The target is a bacterial HigA family addiction module antidote protein.

Target sequence: MNEIQLNQYVPDYLVTPGEVLEEYLEAYGMTPVELADRTGLDQKTVGDLIQGNAPITLETALKLERALSRPAHFWNNLERQFQEDRARLGQGRPQRPPGKAKPVDLPVAR

Starting binder: SEEEIEAEIRALKMRLMKMLLRNVLNPNGEEEVEVEEIPEEEYTPEEREISAIAERLAKKLVRRRRQ

All structures and outcomes here come from a structure prediction model, and none has been tested experimentally.

What does L20->I/N23->R do to the starting binder? In its first helix, L20 packs against target V20 and F74, while N23 meets target F74, N77 and Q81. Computed binding goes down. I20 no longer reaches V20, and the backbone hydrogen bonds from binder positions 23, 24 and 26 disappear, suggesting a poorer seat for the end of the helix.

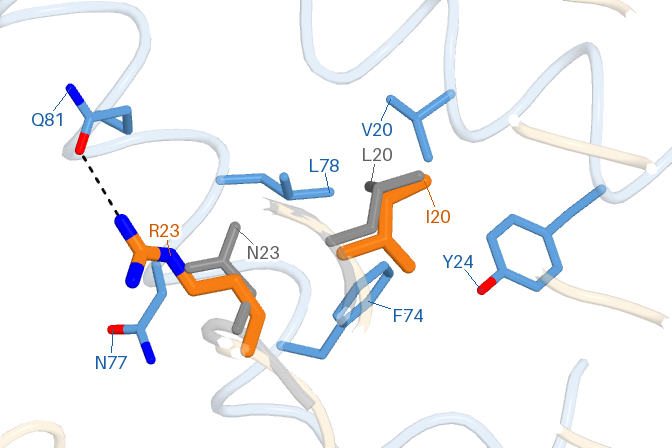
L20->I/N23->R near target V20, F74, N77 and Q81, with old side chains gray, new ones orange and target residues blue. Dashes in these pictures mark polar contacts in a single prediction; the description keeps to bonds found in a majority of the models.

How does V24->M/R56->Y compare? Binder V24 rests on target F74, and R56, in the second helix, forms salt bridges with target E23 and E26. Predicted affinity is about the same, so the parent sequence stays. M24 extends to target R70 and P71, while Y56 only grazes E23. Better packing may offset the lost charge pairs.

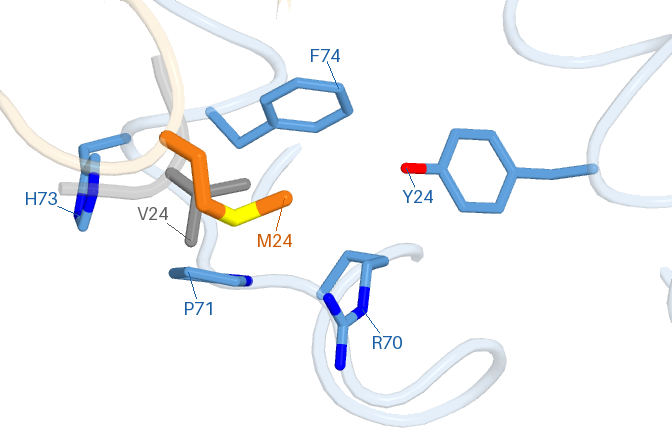
V24->M beside target R70, P71, H73 and F74.

What about N23->F/V24->L? Both binder residues touch target F74, and their backbones hydrogen-bond to target N77 and H73, respectively. The pair is expected to enhance affinity and becomes the parent sequence. Those backbone bonds survive, F23 adds packing against target L78 and Q81, and L24 reaches target P71. Larger nonpolar side chains probably cover this patch more fully, though the two share the credit.

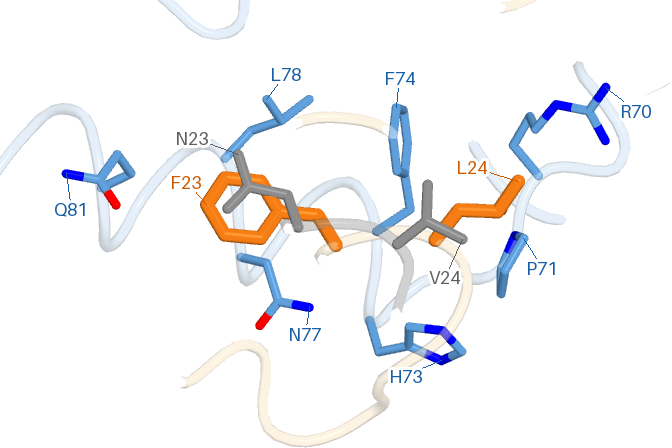
N23->F/V24->L among target P71, H73, F74, N77, L78 and Q81.

What follows from L20->K/P27->W? Binder L20 lies against target V20 and F74, and P27, in the loop after the first helix, sits on target H73. Computed binding goes down sharply. The binder shifts, W27 finds no lasting contact, and N26 loses its backbone bond to target N77. K20 keeps leucine's neighbors, but a charge on that greasy surface is probably costly, as may be the loss of proline's rigidity.

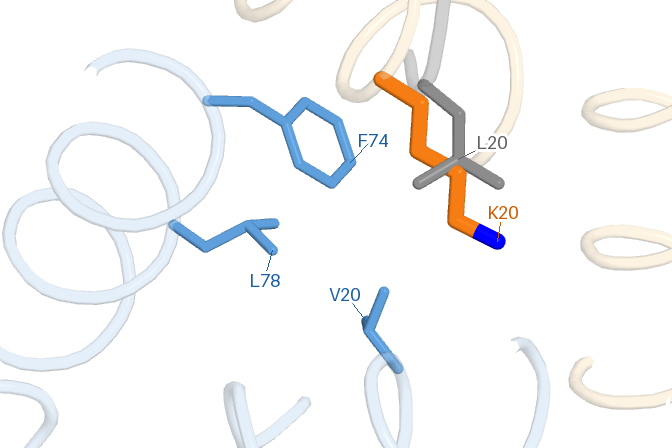
L20->K next to target V20, F74 and L78.

How does the binder respond to E8->Q/R15->L? Earlier in the first helix, E8 hydrogen-bonds to target Y13, and R15 now pairs with target D12. These mutations are expected to reduce affinity. Neither replacement holds on to the target, and binder V62 also leaves Y13. The two charged side chains likely help fasten the binder to this target loop.

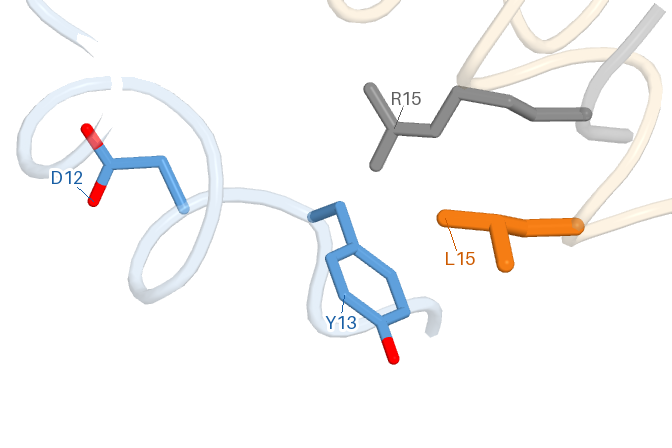
R15->L near target D12 and Y13.

Where does G29->N/K60->L lead? G29, in the binder's loop, brushes target N77, while K60, in the second helix, forms salt bridges with target E23 and E26. Computed binding drops steeply, and the model cannot place the binder reliably. That leaves no new contacts to read, but leucine cannot pair with glutamates, and the loop may also need glycine's flexibility.

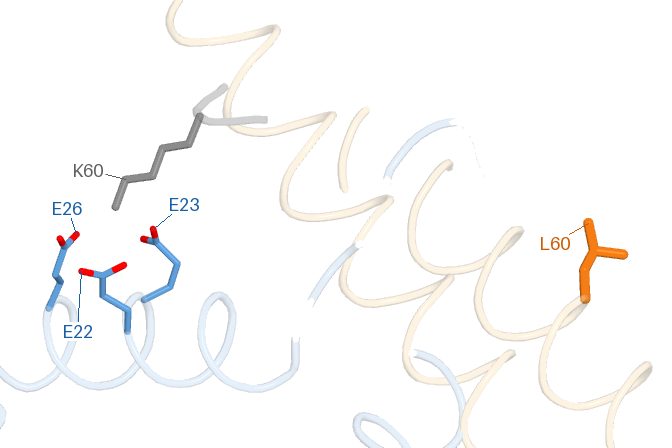
K60->L, laid onto the earlier pose, by target E22, E23 and E26.

What is the effect of E4->A/N28->G? Binder E4 has no stable target contact, and the backbone of loop residue N28 hydrogen-bonds to target R80. Computed binding goes up, and both mutations join the parent sequence. A4 stays off the target and G28 only skims target N77 and R80, so contacts do not explain the gain. Alanine may steady the helix, or glycine may ease the loop's turn.

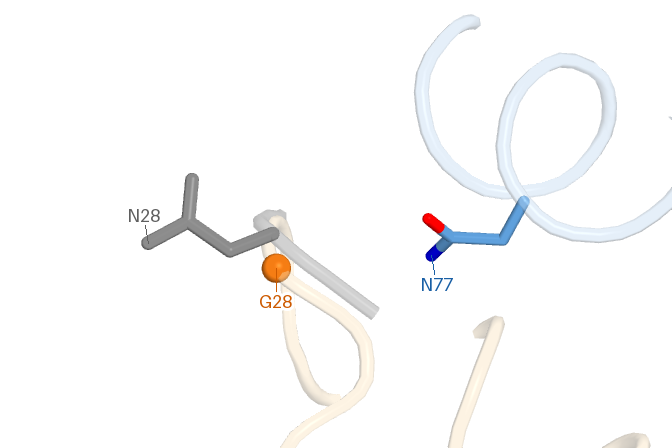
N28->G near target N77.

What happens with R22->N/F23->N? Binder R22 just grazes target Q81, whereas F23 covers target F74, N77, L78 and Q81. The prediction is for reduced affinity. N22 makes no steady contact, and N23 regains its hydrogen bond to Q81 but gives up packing on L78 and Q81. This fits a preference for the ring, although position 22 may contribute.

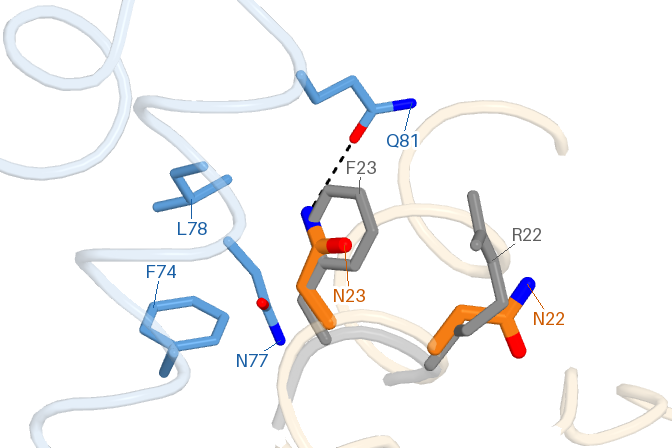
R22->N/F23->N facing target F74, N77, L78 and Q81.

How does R15->K/L57->F fare? Binder R15 makes the salt bridge to target D12, and L57, in the second helix, leans on target E23. A large reduction in affinity is expected. K15 keeps the charge yet hardly reaches D12, while F57 moves onto target V15, E19 and V20. Its new neighbors need not mean a better fit: the ring may crowd the space between the helices.

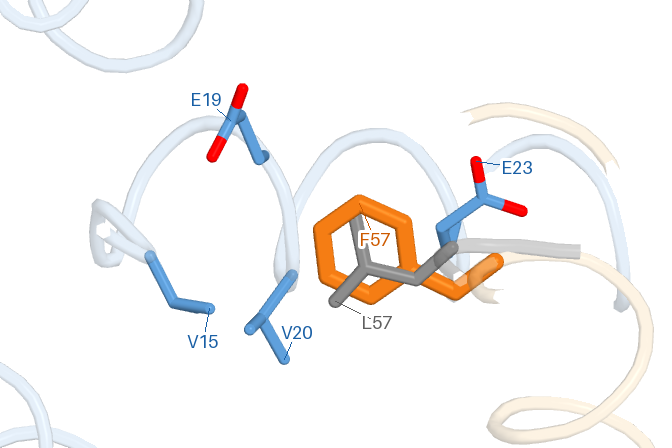
L57->F among target V15, E19, V20 and E23.

What comes of E8->A/L24->V? Binder E8 hydrogen-bonds to target Y13, and L24 packs on target P71 and F74. Computed binding goes down a long way. A8 cannot make the hydrogen bond, and V24 keeps F74 but trades P71 for target R70. Loosening both ends of the first helix together may explain the size of the drop.

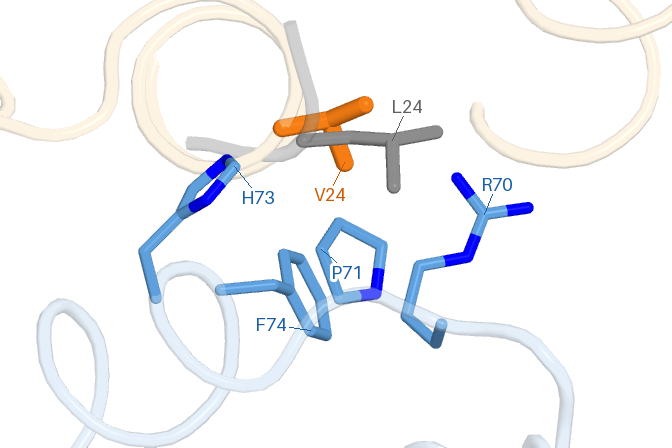
L24->V beside target R70, P71, H73 and F74.

And E8->S/F23->L? This step again changes the binder's partner for target Y13, along with the ring lying over target F74, N77, L78 and Q81. Predicted affinity falls. L23 retains the ring's neighbors, and binder M19 and R22 pick up target Q81, but S8 makes no steady contact. Serine is probably too short to stand in for glutamate.

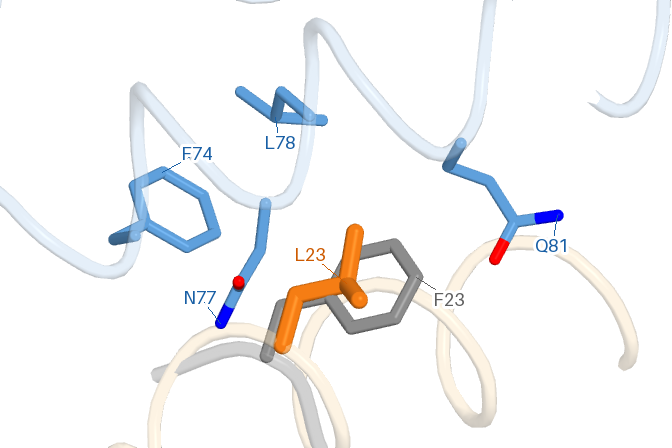
F23->L against target F74, N77, L78 and Q81.

What does R15->N/M19->S change? In the first helix, R15 pairs with target D12, and M19 lightly touches target L78 and Q81. The pair is expected to reduce affinity. Neither shorter side chain stays in contact. As with leucine and lysine at position 15, the salt bridge is gone, which suggests that arginine's reach and charge both count.

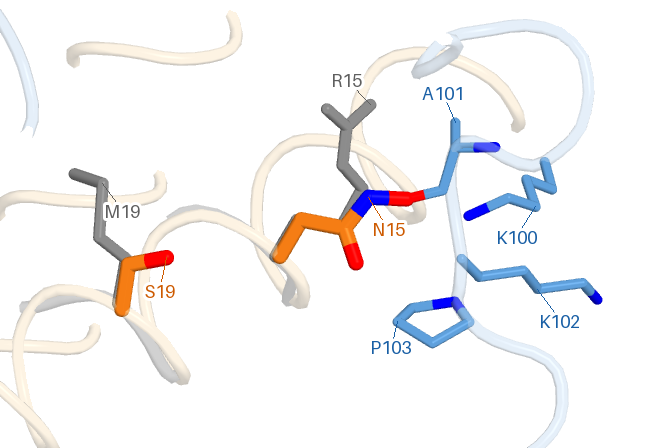
R15->N/M19->S, with the old binder laid onto the new pose and target K100, A101, K102 and P103 drawn.

How does L12->R/F23->L play out? Binder L12 packs on target Y13, and F23 sits on the patch around target F74 and L78. Computed binding goes down. L23 again keeps the same neighbors, and R12 packs on target D12 and Y13 and hydrogen-bonds to their backbone. However, binder E8 loses its bond to Y13 and R65 stops packing there, so the new contacts may displace more useful ones.

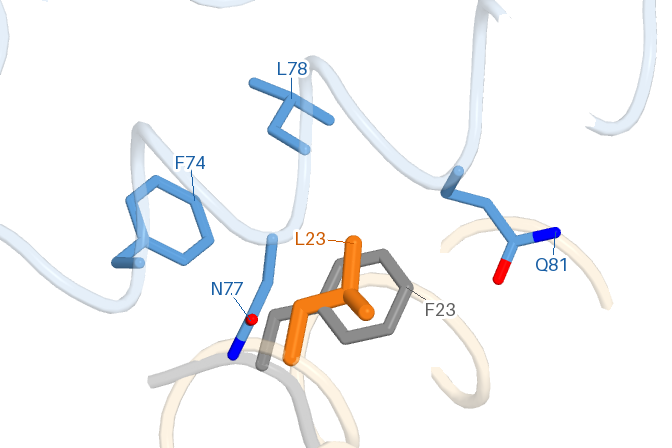
F23->L alongside target F74, N77, L78 and Q81.

What if the same positions become L12->T/F23->Y? The binder residues replaced are again the leucine on target Y13 and the ring by target F74 and L78. Reduced affinity is expected. Y23 preserves the packing and adds a hydrogen bond to target Q81, but T12 lets go of Y13, as does binder E8. The trouble may lie at Y13, though the tyrosine is not tested alone.

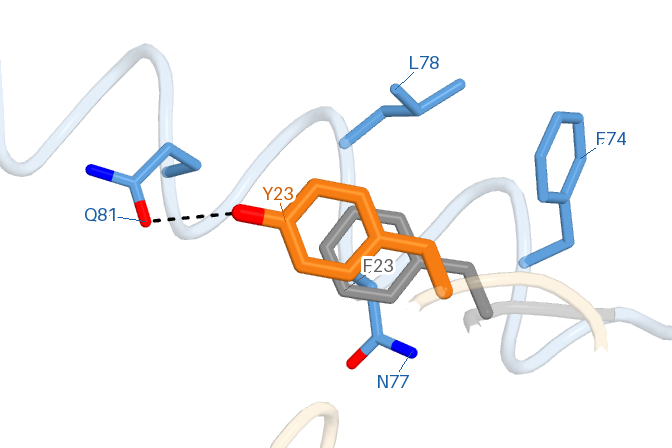
F23->Y with target F74, N77, L78 and Q81.

What results from E34->N/I53->N? Binder E34 sits in the loop without a steady target contact, and I53, in the second helix, packs on target E23 and Y24. Computed binding goes up, making this the parent sequence. N34 remains off the target and N53 keeps only E23, so contacts offer no clear explanation. A polar side chain may suit that acidic neighbor, or removing a negative charge may help against an acidic target.

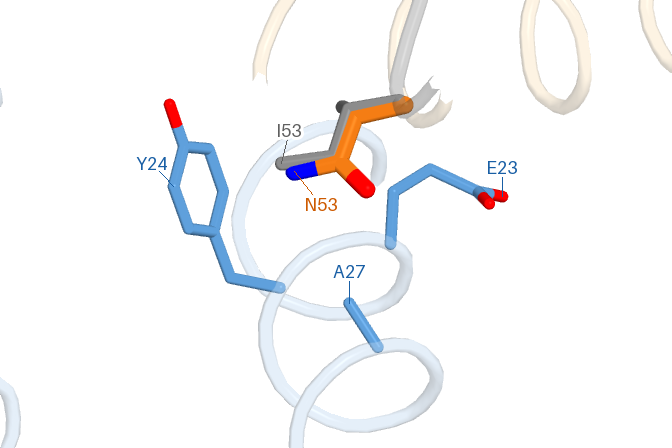
I53->N by target E23, Y24 and A27, with the old binder laid onto the new pose.

Where does L12->E/K60->S take the new parent sequence? Binder L12 rests on target Y13, and K60 pairs with target E23 and E26. The expected affinity is greatly reduced. Neither replacement holds a contact, and binder E8 and R15 lose their respective bonds to the side chains of target Y13 and D12. Small gains nearby evidently do not compensate, and a glutamate close to D12 may add repulsion.

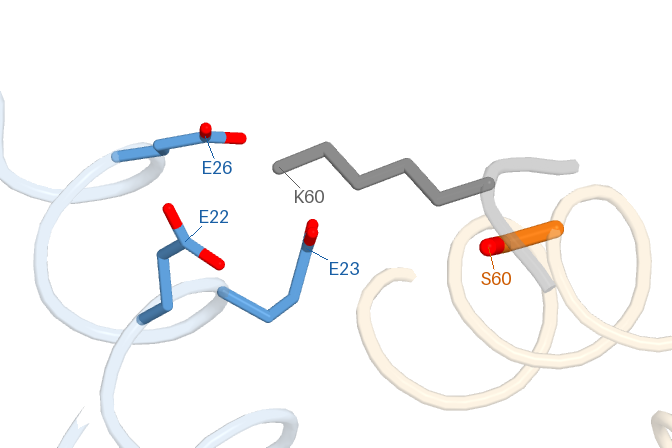
K60->S opposite target E22, E23 and E26.

How about E8->L/K60->S? These mutations replace the binder's hydrogen-bonding glutamate at target Y13 and its lysine at target E23 and E26. Computed binding plunges, with no dependable placement of the binder. Neither leucine nor serine can reproduce the original interaction, and the steep losses whenever position 60 is neutral suggest that the lysine is an anchor.

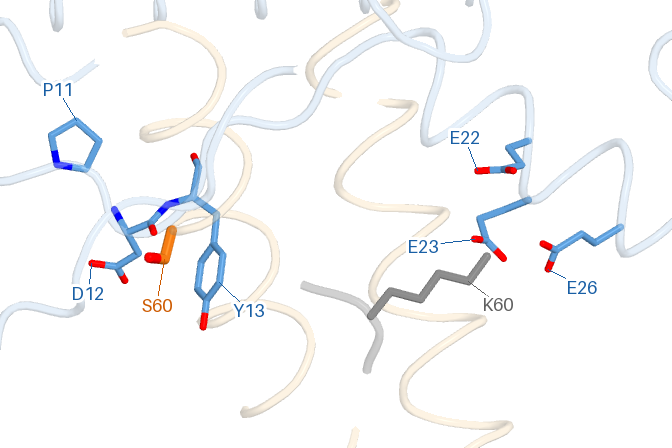
K60->S, laid onto the earlier pose, with target D12, Y13, E22, E23 and E26.

What does R56->E/R64->M bring? Along the second helix, R56 bonds to both the side chain and backbone of target E23, and R64 pairs with target E19. This is expected to reduce affinity severely, and the binding pose is too uncertain to interpret. Tyrosine was tolerated at position 56 alongside V24->M, so the likelier problems are an acid facing acids and the loss of R64's charge.

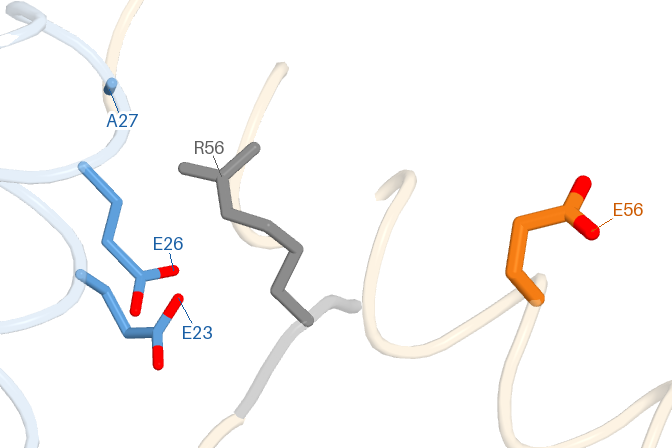
R56->E, laid onto the earlier pose, near target E23, E26 and A27.

What happens under R56->K/K60->E? Both binder residues form salt bridges with target E23, and K60 also reaches target E26. Computed binding goes down. K56 scarcely meets E23, E60 has no lasting contact, and binder N53 slips off E23 too. Charge repulsion is a plausible cause, although the drop is smaller than in the steps that made position 60 neutral, where the partner mutations differed.

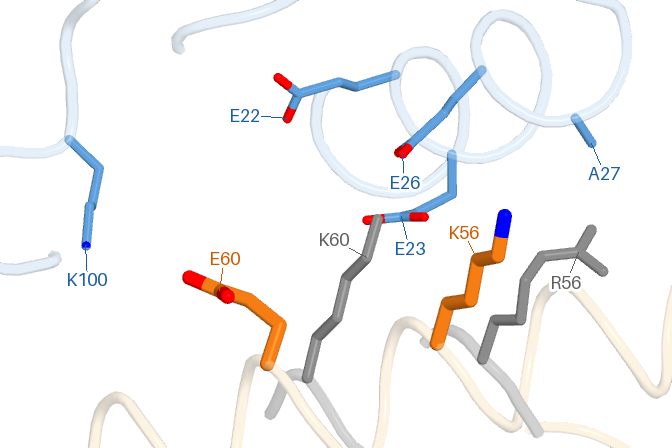
R56->K/K60->E near target E22, E23, E26 and A27.

The best design is the parent sequence carrying E4->A/N23->F/V24->L/N28->G/E34->N/I53->N. Its computed binding is far above that of the starting binder, and its interface is predicted with confidence.

Final binder: SEEAIEAEIRALKMRLMKMLLRFLLNPGGEEEVNVEEIPEEEYTPEEREISANAERLAKKLVRRRRQ

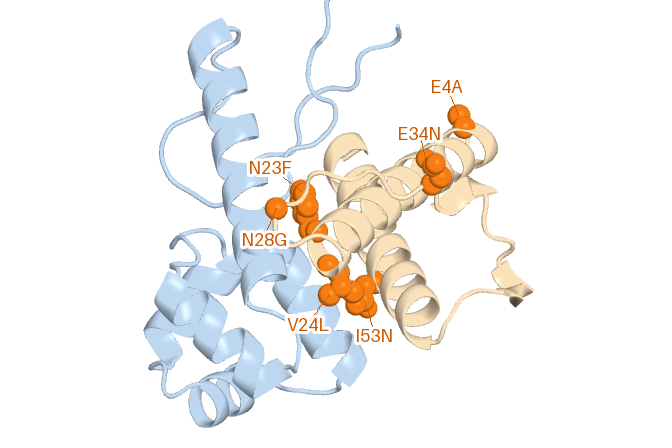
The whole final complex, with the target pale blue, the binder pale orange and side chains that differ from the start as orange spheres.

Mutations always came in pairs, so preferences at single positions are inferences. Around target F74, the predictions favor nonpolar packing: binder L20 against V20, F23 reaching L78, and L24 reaching P71. Backbone hydrogen bonds from that helix end and the following loop hold target H73, N77 and R80, with binder P27 and G28 in the loop.

At target D12 and Y13, they favor a glutamate at binder position 8 for the hydrogen bond, a leucine at 12 for packing, and an arginine at 15 for the salt bridge. Binder L61, V62 and R65 also pack on Y13, and every variant that changed position 8, 12 or 15 had lower computed binding.

Facing target E19, E23 and E26, they favor long, positive side chains at binder positions 56, 60 and 64, with asparagine at 53 and leucine at 57. Binder E46 and E49 pair with target R70 in the final model, but were never varied. The predictions argue against acids opposite the target's glutamates, a charge at binder position 20, and extra bulk at 27 or 57 or new polar contacts that come at the expense of established ones.